The target is a DUF1801 domain-containing protein, and the binder is a 66-residue minibinder.

Target sequence: MPATIEEFNRGLDGTIAEVARKLEPLIGRGLPGSEAKVWHGHPVWFRGKDPLVGYKPYPRFVTLMFWQGQQFADPGDLKPASNQMAVIKYASPDEVDEAAVLEWARQAQSLAAE

Starting binder sequence: MLPPDQMTRRQRRALAVREARAAMRELEREMRRARARFGPRPSRDNRLFLAFLQALHSFPAGIVAQ

Modelled complex:
């Protein structure tokens, strides 16, 4: 099992790897000071003991998920999921709106500071 | 099966549905394994992970989960 998100991403192939390589630095930039780790086999960013953001690759897409995503003032294209969470799915790196990902991570940072 | 760029709109939708269903089945297996591993009184960490899996499972990939 990969020990770091970088190691996790190196195990990915093709367009899925490209999506993950875009997501990782954007999430990190929006969540300064967060602990980024592989948690139960998945890349997740934590504030203390609270998971804030994670993603799960599938063979043909990556799902990005925010634990507090339904509390975002500006959710953009995020879709509501269970338990206050919100998600978005990417089938290619071209679908990743980098400004949106950065702003979602910043909203997660702000909510965690409350 | 044709490459995605040579498929009709209907064929692309059918492929997406199949892939979404496969992802849903894998999540269901992962949830079962996690519940079995965690037992009847999961820790806070275990509950947060189950919530993560449930959120992924409840998200329609789009069409299939509905």

Every structure, contact and ranking described here is a model's computed opinion of the interface; none of it was measured in a laboratory.

The first candidate carried two mutations in the binder's second helix: methionine in place of Ala55 and tyrosine in place of Ser58. In the starting design, the backbone of Ala55 hydrogen-bonded to the target's Ser82 while its small side chain rested against Met85. Ser58 made only slight contact with the target's Ala81 and Ser82. The pair was predicted to be strongly deleterious, so the starting design remained the current lead. Met55 now pressed against Ala81, Ser82 and Met85, but the backbone hydrogen bond was gone, and Tyr58 only grazed Pro80. Two larger side chains may have been hard to fit here, though the pair doesn't show which one did the harm.

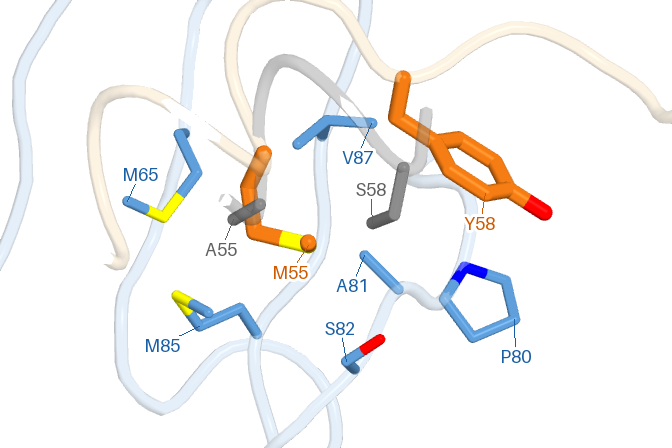
Close-up of methionine in place of Ala55 and tyrosine in place of Ser58, with the old side chains in gray, the new ones in orange and the target's Met65, Pro80, Ala81, Ser82, Met85 and Val87 in blue. The close-ups each come from a single predicted structure, whose polar contacts are dashed; only those that persist from model to model count as bonds in the text.

The next candidate combined threonine in place of Glu30, on the first helix, with asparagine in place of Phe52, on the second. Glu30 had formed a salt bridge with the target's Lys56, and Phe52 had packed against His42, Met65 and Trp67. By the model, this version was far less likely to bind, and it was set aside. Neither new residue could be placed with confidence. The change removed a negative charge facing a lysine and an aromatic ring facing a largely hydrophobic patch; either loss could plausibly hurt, and the two weren't separated.

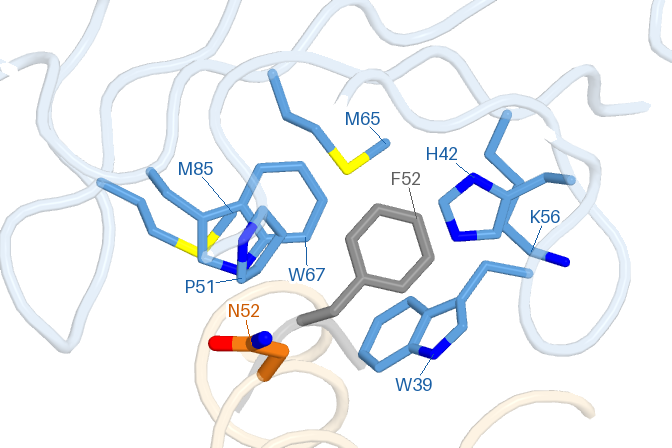
Close-up of asparagine in place of Phe52, with the target's Trp39, His42, Pro51, Lys56, Met65, Trp67 and Met85.

Then came isoleucine in place of Leu27 on the first helix, together with tyrosine in place of Leu56 on the second. Leu27 had lightly touched the target's Lys56 and Tyr58, while Leu56 had packed against Lys56 and Thr63. This candidate ranked lower than the current lead, which stayed unchanged. Yet the contacts looked richer: Ile27 packed against Tyr58, and Tyr56 reached Tyr55, Lys56, Thr63 and Met65, with its side chain hydrogen-bonding to the backbone of Gly54, Lys56 and Thr63. The contacts don't explain the drop.

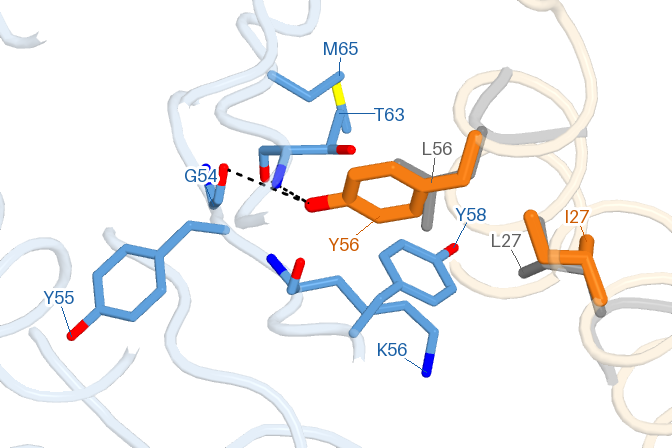
Close-up of tyrosine in place of Leu56 and isoleucine in place of Leu27, with the target's Gly54, Tyr55, Lys56, Tyr58, Thr63 and Met65.

Glutamine in place of Glu30 was paired with proline in place of Ala55 in the following candidate. Glu30 still held its salt bridge to the target's Lys56 in the current lead, and Ala55 its backbone hydrogen bond to Ser82 and its contact with Met85. Together the mutations were expected to reduce affinity sharply, and neither was kept. The model had no confident placement for either new residue. Proline within a helix is a likely culprit, since it cannot supply the usual backbone hydrogen bond and tends to disrupt helices, but the loss of charge at position 30 came with it.

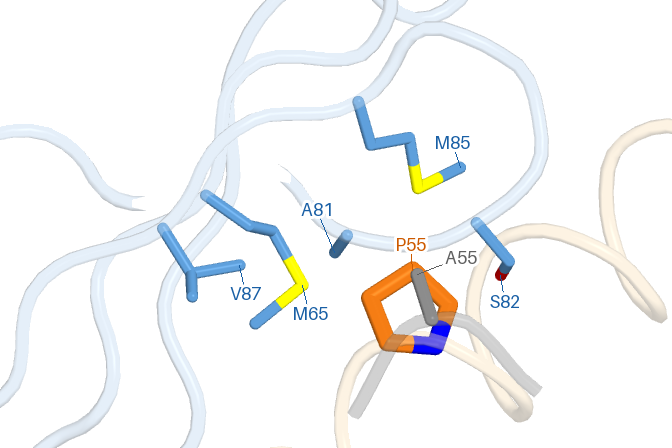
Close-up of proline in place of Ala55, with the target's Met65, Ala81, Ser82, Met85 and Val87.

A single mutation followed: arginine in place of Leu56, the second-helix residue that packed against the target's Lys56 and Thr63. It was predicted to be deleterious by a wide margin, and leucine stayed. Arg56 had no reliable position in the model. A probable reason is charge: the mutation put a positive side chain where a hydrophobic one had sat beside a lysine.

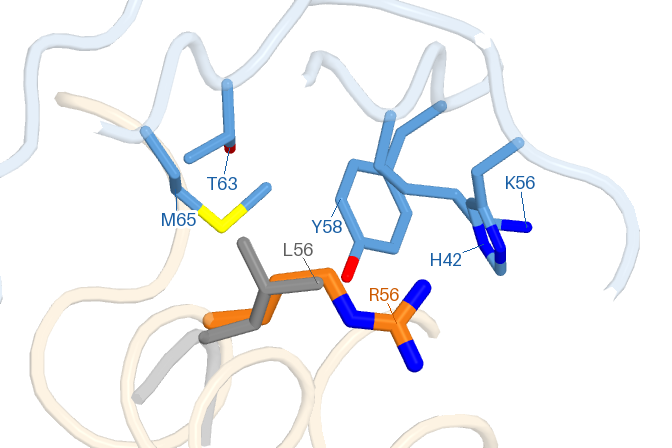
Close-up of arginine in place of Leu56, with the target's His42, Lys56, Tyr58, Thr63 and Met65.

Position 55 came up again, this time as glycine in place of Ala55, alongside tyrosine in place of Phe59 near the end of the second helix. Ala55 had its contacts with the target's Ser82 and Met85, whereas Phe59 made only slight contact with Lys89. The pair was predicted to be beneficial and became the current lead, with Gly55 and Tyr59 carried forward. Tyr59 now packed against Lys79, Val87 and Lys89, while Gly55 kept only light contacts and no longer made the hydrogen bond to Ser82. Elsewhere, the binder's Glu26 gained a salt bridge with Lys56, Glu30 a hydrogen bond to His42, and Leu56 a contact with Met65. The broader aromatic contact at 59 may have helped, but the glycine can't be separated from it.

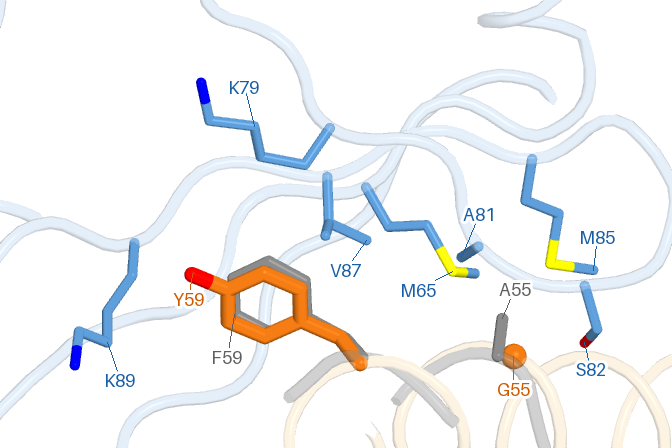
Close-up of glycine in place of Ala55 and tyrosine in place of Phe59, with the target's Met65, Lys79, Ala81, Ser82, Met85, Val87 and Lys89.

On that background, glutamine replaced Met1 in the loop at the start of the chain, and tryptophan replaced Phe52. Met1 had only brushed the target's Arg60; Phe52 was packed against His42, Met65 and Trp67. This candidate ranked higher and became the current lead, so Gln1 and Trp52 were retained. Gln1 made no steady contact. Trp52 kept all the phenylalanine's contacts, added Trp39, Gly54 and Tyr55, and hydrogen-bonded to His42. The larger aromatic side chain probably covered more of the target, although the two mutations were not tested apart.

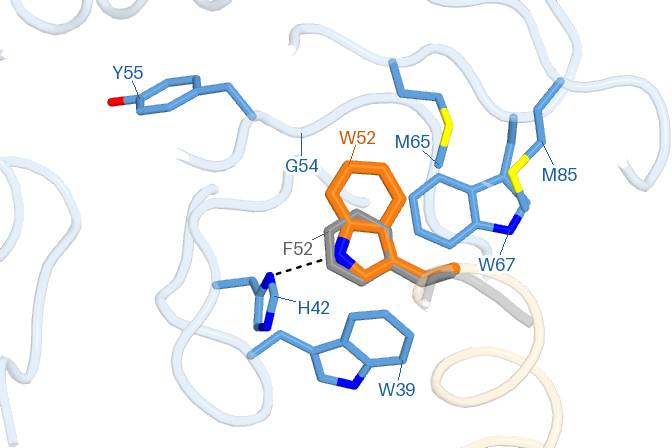
Close-up of tryptophan in place of Phe52, with the target's Trp39, His42, Gly54, Tyr55, Met65, Trp67 and Met85.

Glutamine in place of Glu26 and serine in place of Phe49 were examined together. Glu26, on the first helix, was bridging to the target's Lys56; Phe49, on the second, packed against Trp39, His40 and His42. The model considered this version much less likely to bind, and the current lead stood. Gln26 shifted to Tyr58 without the salt bridge, Ser49 lost its contact with His42, and the hydrogen bond from Glu30 to His42 disappeared. Serine offers far less hydrophobic surface than phenylalanine, which may be part of the reason, but the loss of charge at 26 is tangled up with it.

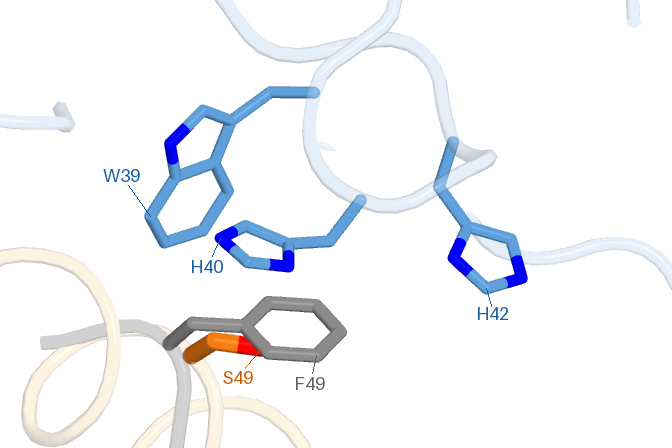
Close-up of serine in place of Phe49, with the target's Trp39, His40 and His42.

Isoleucine then went in at two places, replacing Leu15 on the first helix and Tyr59 on the second. Leu15 made marginal contact with the target's Arg60, while Tyr59 lay against Lys79, Val87 and Lys89. The outcome was a large predicted loss, and both original residues stayed. Ile15 had no steady target contact, and Ile59 touched Ala81 and Val87 but neither lysine. The polar contacts of Glu26, Glu30 and Trp52 vanished too. Isoleucine is hydrophobic but lacks an aromatic ring, a plausible disadvantage at 59, though the pair leaves the cause open.

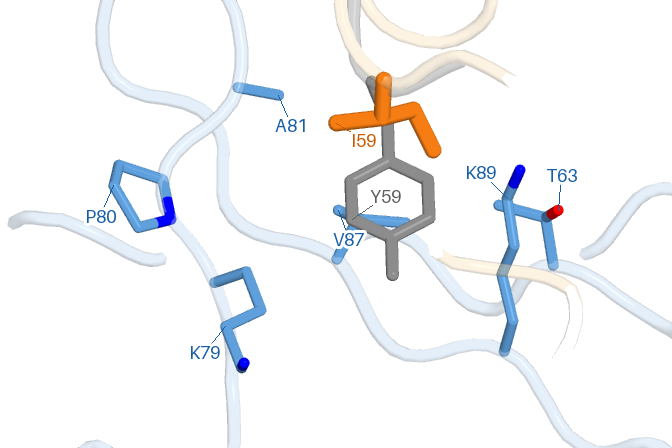
Close-up of isoleucine in place of Tyr59, with the target's Thr63, Lys79, Pro80, Ala81, Val87 and Lys89.

Leu15 was next replaced by itself, with glutamine. It had been making the same marginal contact with the target's Arg60. The mutation was predicted to be neutral, and the current lead kept its leucine. Gln15 touched Arg60 just as lightly, so swapping a hydrophobic side chain for a polar one probably mattered little where so little contact was at stake.

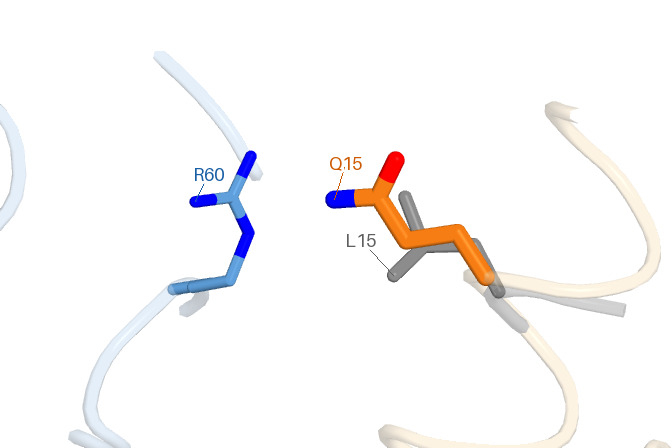
Close-up of glutamine in place of Leu15, with the target's Arg60.

Another single mutation put leucine in place of Phe38, near the end of the first helix, where the phenylalanine packed against the target's His40. It was expected to reduce affinity, and Phe38 was retained. Leu38 made no steady contact with the target, even though Ala51 elsewhere on the binder picked up one with Asn83. The likely loss is the aromatic surface that had faced His40.

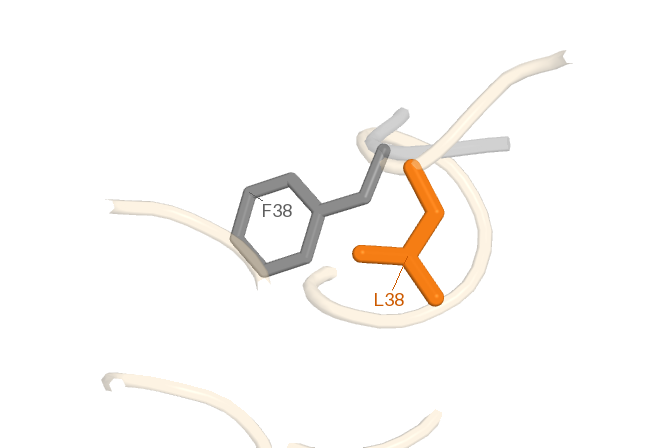
Close-up of leucine in place of Phe38, with the old binder laid onto the new pose and no target residue close enough to be drawn.

Two second-helix residues changed in the following candidate: glutamine in place of Phe49 and lysine in place of Gln54. Phe49 was packed against the target's Trp39, His40 and His42, and the backbone of Gln54 hydrogen-bonded to Ser82. The combination ranked far lower, leaving the current lead intact. Gln49 still met Trp39 and hydrogen-bonded to His40, but no longer reached His42; Lys54 made only faint contact with Ser82. Contacts from Glu26, Glu30 and Phe38 were lost as well. A polar side chain may be a poor substitute for the phenylalanine ring at 49, but Lys54 could share the blame.

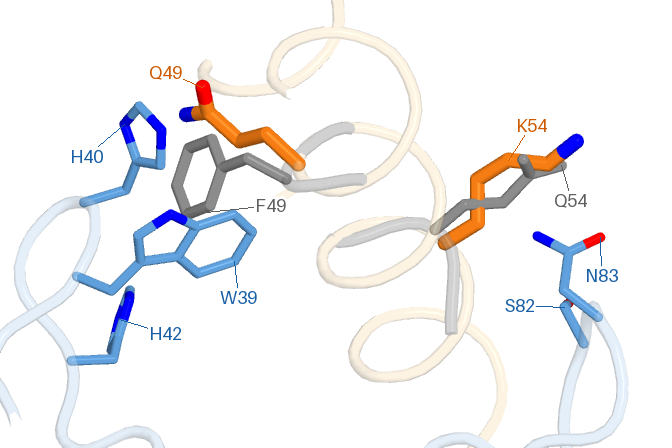
Close-up of glutamine in place of Phe49 and lysine in place of Gln54, with the target's Trp39, His40, His42, Ser82 and Asn83.

Glutamine in place of Tyr59 was tried without any other mutation. The tyrosine had been packed against the target's Lys79, Val87 and Lys89. The model found this candidate less likely to bind, and Tyr59 remained. The new side chain hydrogen-bonded to the backbone of Pro80, its own backbone hydrogen-bonded to Lys89, and it still touched Val87. There were new contacts from Leu15, Ala51 and Ile63, but Glu26, Leu27 and Glu30 lost theirs with Lys56 or His42. The extra hydrogen bonds evidently didn't make up for the change, perhaps because the aromatic ring was gone.

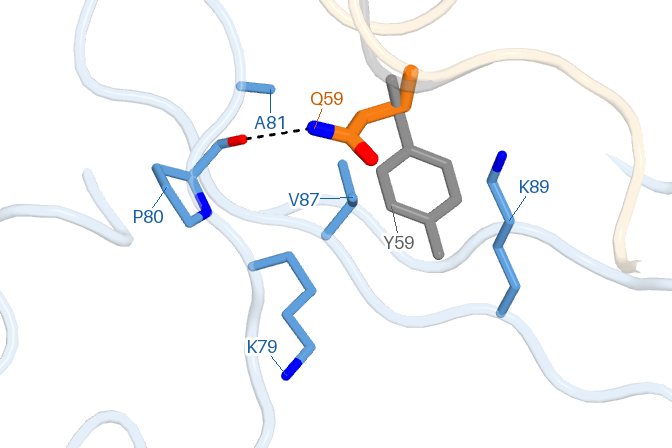
Close-up of glutamine in place of Tyr59, with the target's Lys79, Pro80, Ala81, Val87 and Lys89.

Position 49 was then tested in isolation, with alanine in place of Phe49 and its contacts to the target's Trp39, His40 and His42. Here the mutation was predicted to be highly deleterious, and the phenylalanine stayed. Ala49 kept contact with Trp39 and His40 but not His42, while Glu26 lost its salt bridge and Trp52 its hydrogen bond. Since nothing else was mutated, the drop can be traced to this position, most likely to the loss of a large hydrophobic side chain.

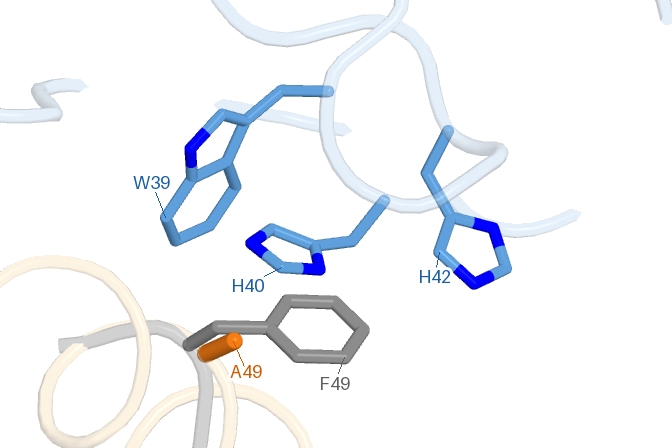
Close-up of alanine in place of Phe49, with the target's Trp39, His40 and His42.

Close to the end of the second helix, phenylalanine replaced Pro60, a residue with no steady contact to the target. This mutation was expected to enhance affinity, and the candidate became the current lead, with Phe60 carried forward. The new ring packed against Tyr58, Phe61 and Thr63. Around it, Leu56 gained Val87, Ser58 gained a hydrogen bond to Ser82, and Trp52 gained Lys56 while giving up Trp39, Gly54 and its hydrogen bond to His42. The probable benefit is new aromatic, hydrophobic contact where the binder previously had none.

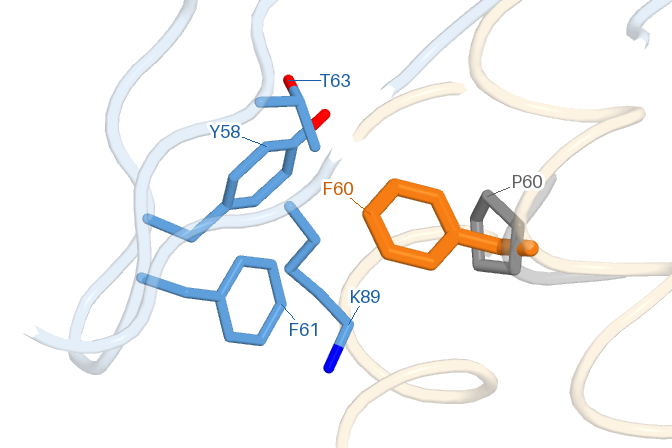
Close-up of phenylalanine in place of Pro60, with the target's Tyr58, Phe61, Thr63 and Lys89.

With Phe60 in place, lysine in place of Leu56 was combined with phenylalanine in place of Tyr59. Leu56 now packed against the target's Lys56, Met65 and Val87, and Tyr59 against Lys79, Val87 and Lys89. The pair ranked lower, and neither mutation was adopted. Phe59 kept all the tyrosine's contacts. The binder's Lys56, however, sat near the target's Lys56, and like charges repel, which may account for much of the loss. Contacts from Leu27, Glu30 and Trp52 also fell away, while Ile63 gained one with Lys89.

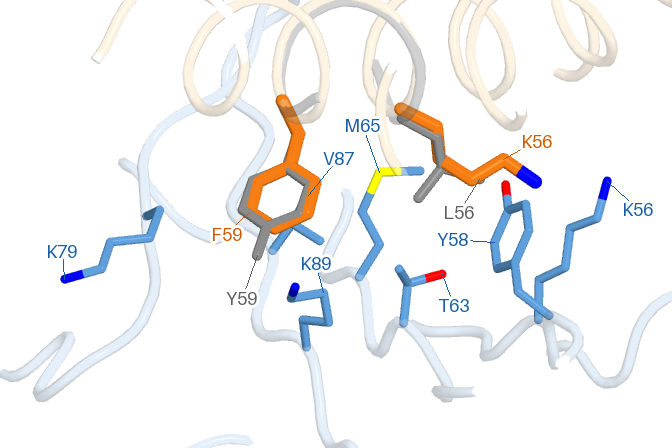
Close-up of phenylalanine in place of Tyr59 and lysine in place of Leu56, with the target's Lys56, Tyr58, Thr63, Met65, Lys79, Val87 and Lys89.

Methionine in place of Trp52 was a single mutation at the center of the second helix, where the tryptophan was touching the target's His42, Lys56, Met65 and Trp67. The prediction was essentially unchanged, and the current lead kept its tryptophan. Met52 held on to His42, Met65 and Trp67 but not Lys56. Small contact gains from Ala51, Gln54 and Ile63 accompanied the loss of Glu30's hydrogen bond to His42. Methionine is also large and hydrophobic, which could explain why it was tolerated.

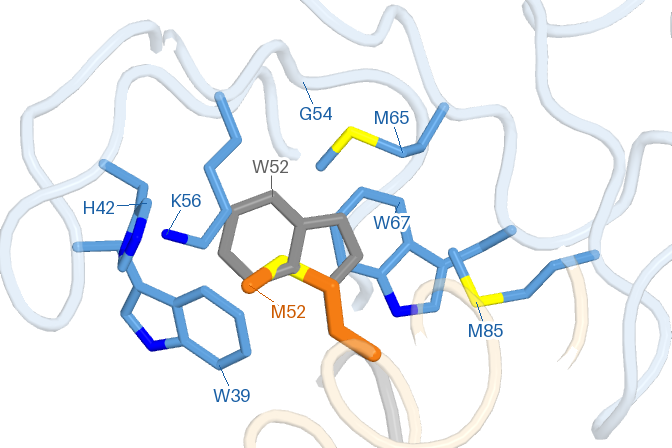
Close-up of methionine in place of Trp52, with the target's Trp39, His42, Gly54, Lys56, Met65, Trp67 and Met85.

Methionine was also put in place of Glu30, along with phenylalanine in place of Tyr59. Glu30 had a salt bridge to the target's Lys56 and a hydrogen bond to His42; Tyr59 had its contacts with Lys79, Val87 and Lys89. Overall the pair was predicted to be neutral, so the current lead was not replaced. Met30 packed against Lys56 without the charge pairing, and Phe59 kept the tyrosine's contacts and added Thr63. Phe49 lost its contact with His42, at no visible cost. Hydrophobic contact may have stood in for the lost polar ones, although offsetting effects can't be excluded.

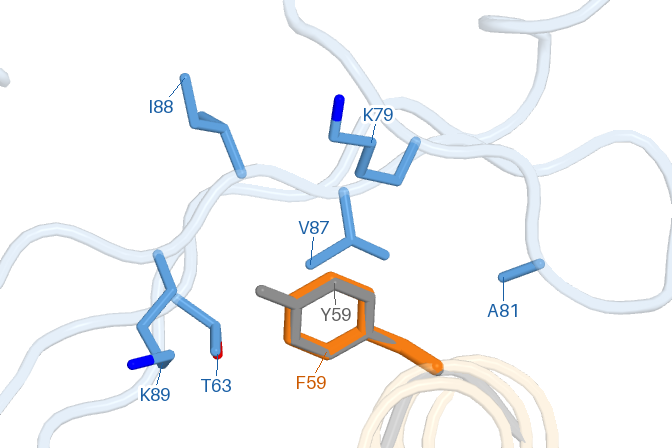
Close-up of phenylalanine in place of Tyr59, with the target's Thr63, Lys79, Ala81, Val87, Ile88 and Lys89.

Phenylalanine in place of Tyr59 was also paired with aspartate in place of Glu19 on the first helix. Glu19 formed a salt bridge with the target's Arg60 and packed against Arg60 and Phe61, while Tyr59 made its usual three contacts. This candidate ranked about level with the current lead, which was retained. Asp19 kept the salt bridge and the contact with Phe61, and Phe59 kept all three of the tyrosine's partners. Glu26 lost its salt bridge and Leu56 its contact with Val87, while Gln54 regained a backbone hydrogen bond to Ser82. Keeping the negative charge at 19 and the ring at 59 probably explains the small effect.

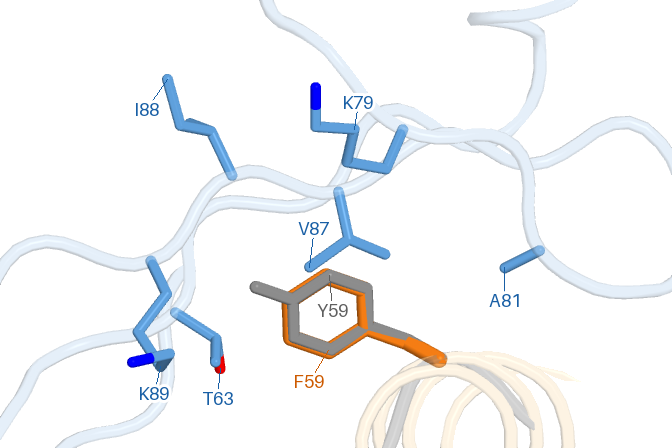
Close-up of phenylalanine in place of Tyr59, with the target's Thr63, Lys79, Ala81, Val87, Ile88 and Lys89.

The overall best design was therefore the one that introduced Phe60. It combined Gln1, Trp52, Gly55, Tyr59 and Phe60, and by the model it was far more likely to bind than the starting design.

Sequence of the overall best design: QLPPDQMTRRQRRALAVREARAAMRELEREMRRARARFGPRPSRDNRLFLAWLQGLHSYFAGIVAQ

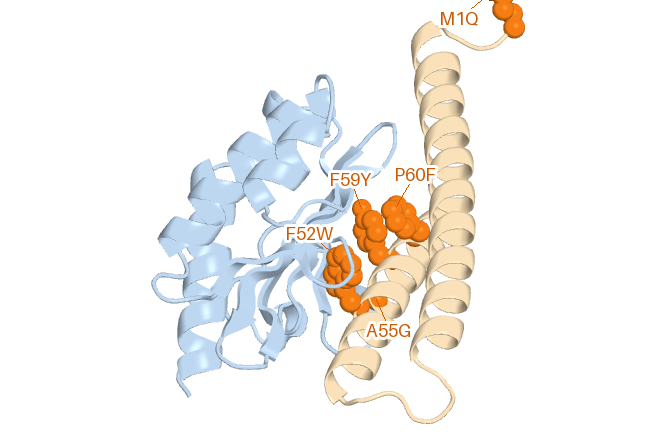
The whole final complex, with the target in pale blue, the binder in pale orange and the side chains that differ from the start shown as orange spheres.

What the predictions favor against this target is a second helix lined with large hydrophobic and aromatic side chains. Position 49 is the clearest case: phenylalanine beside Trp39 and His40 was favored over alanine, serine and glutamine. Position 52 also wants a big hydrophobic residue; tryptophan and methionine ranked alike, while asparagine fared badly in a pair. At 59 an aromatic ring is preferred, and tyrosine's hydroxyl showed no clear advantage over phenylalanine. Phenylalanine at 60 adds useful contact with Tyr58, Phe61 and Thr63, and phenylalanine at 38 is favored over leucine beside His40.

Leucine suits position 56. Arginine there was strongly disfavored, and lysine did poorly in a pair, so positive charge next to the target's Lys56 is best avoided; tyrosine also ranked lower in a pair, despite more contacts. At 55, glycine appeared in a favorable pair, whereas methionine and proline appeared in very unfavorable ones, which suggests keeping that position small and free of proline.

Acidic residues on the first helix complement Arg60 and Lys56. Either glutamate or aspartate seems to serve at 19, but the need for glutamate at 26 and 30 is less certain, since salt bridges there were lost in some candidates that ranked about the same. Arg44, Asp45 and Leu48 also contact the target in the best design, but they were never varied, so their importance remains untested.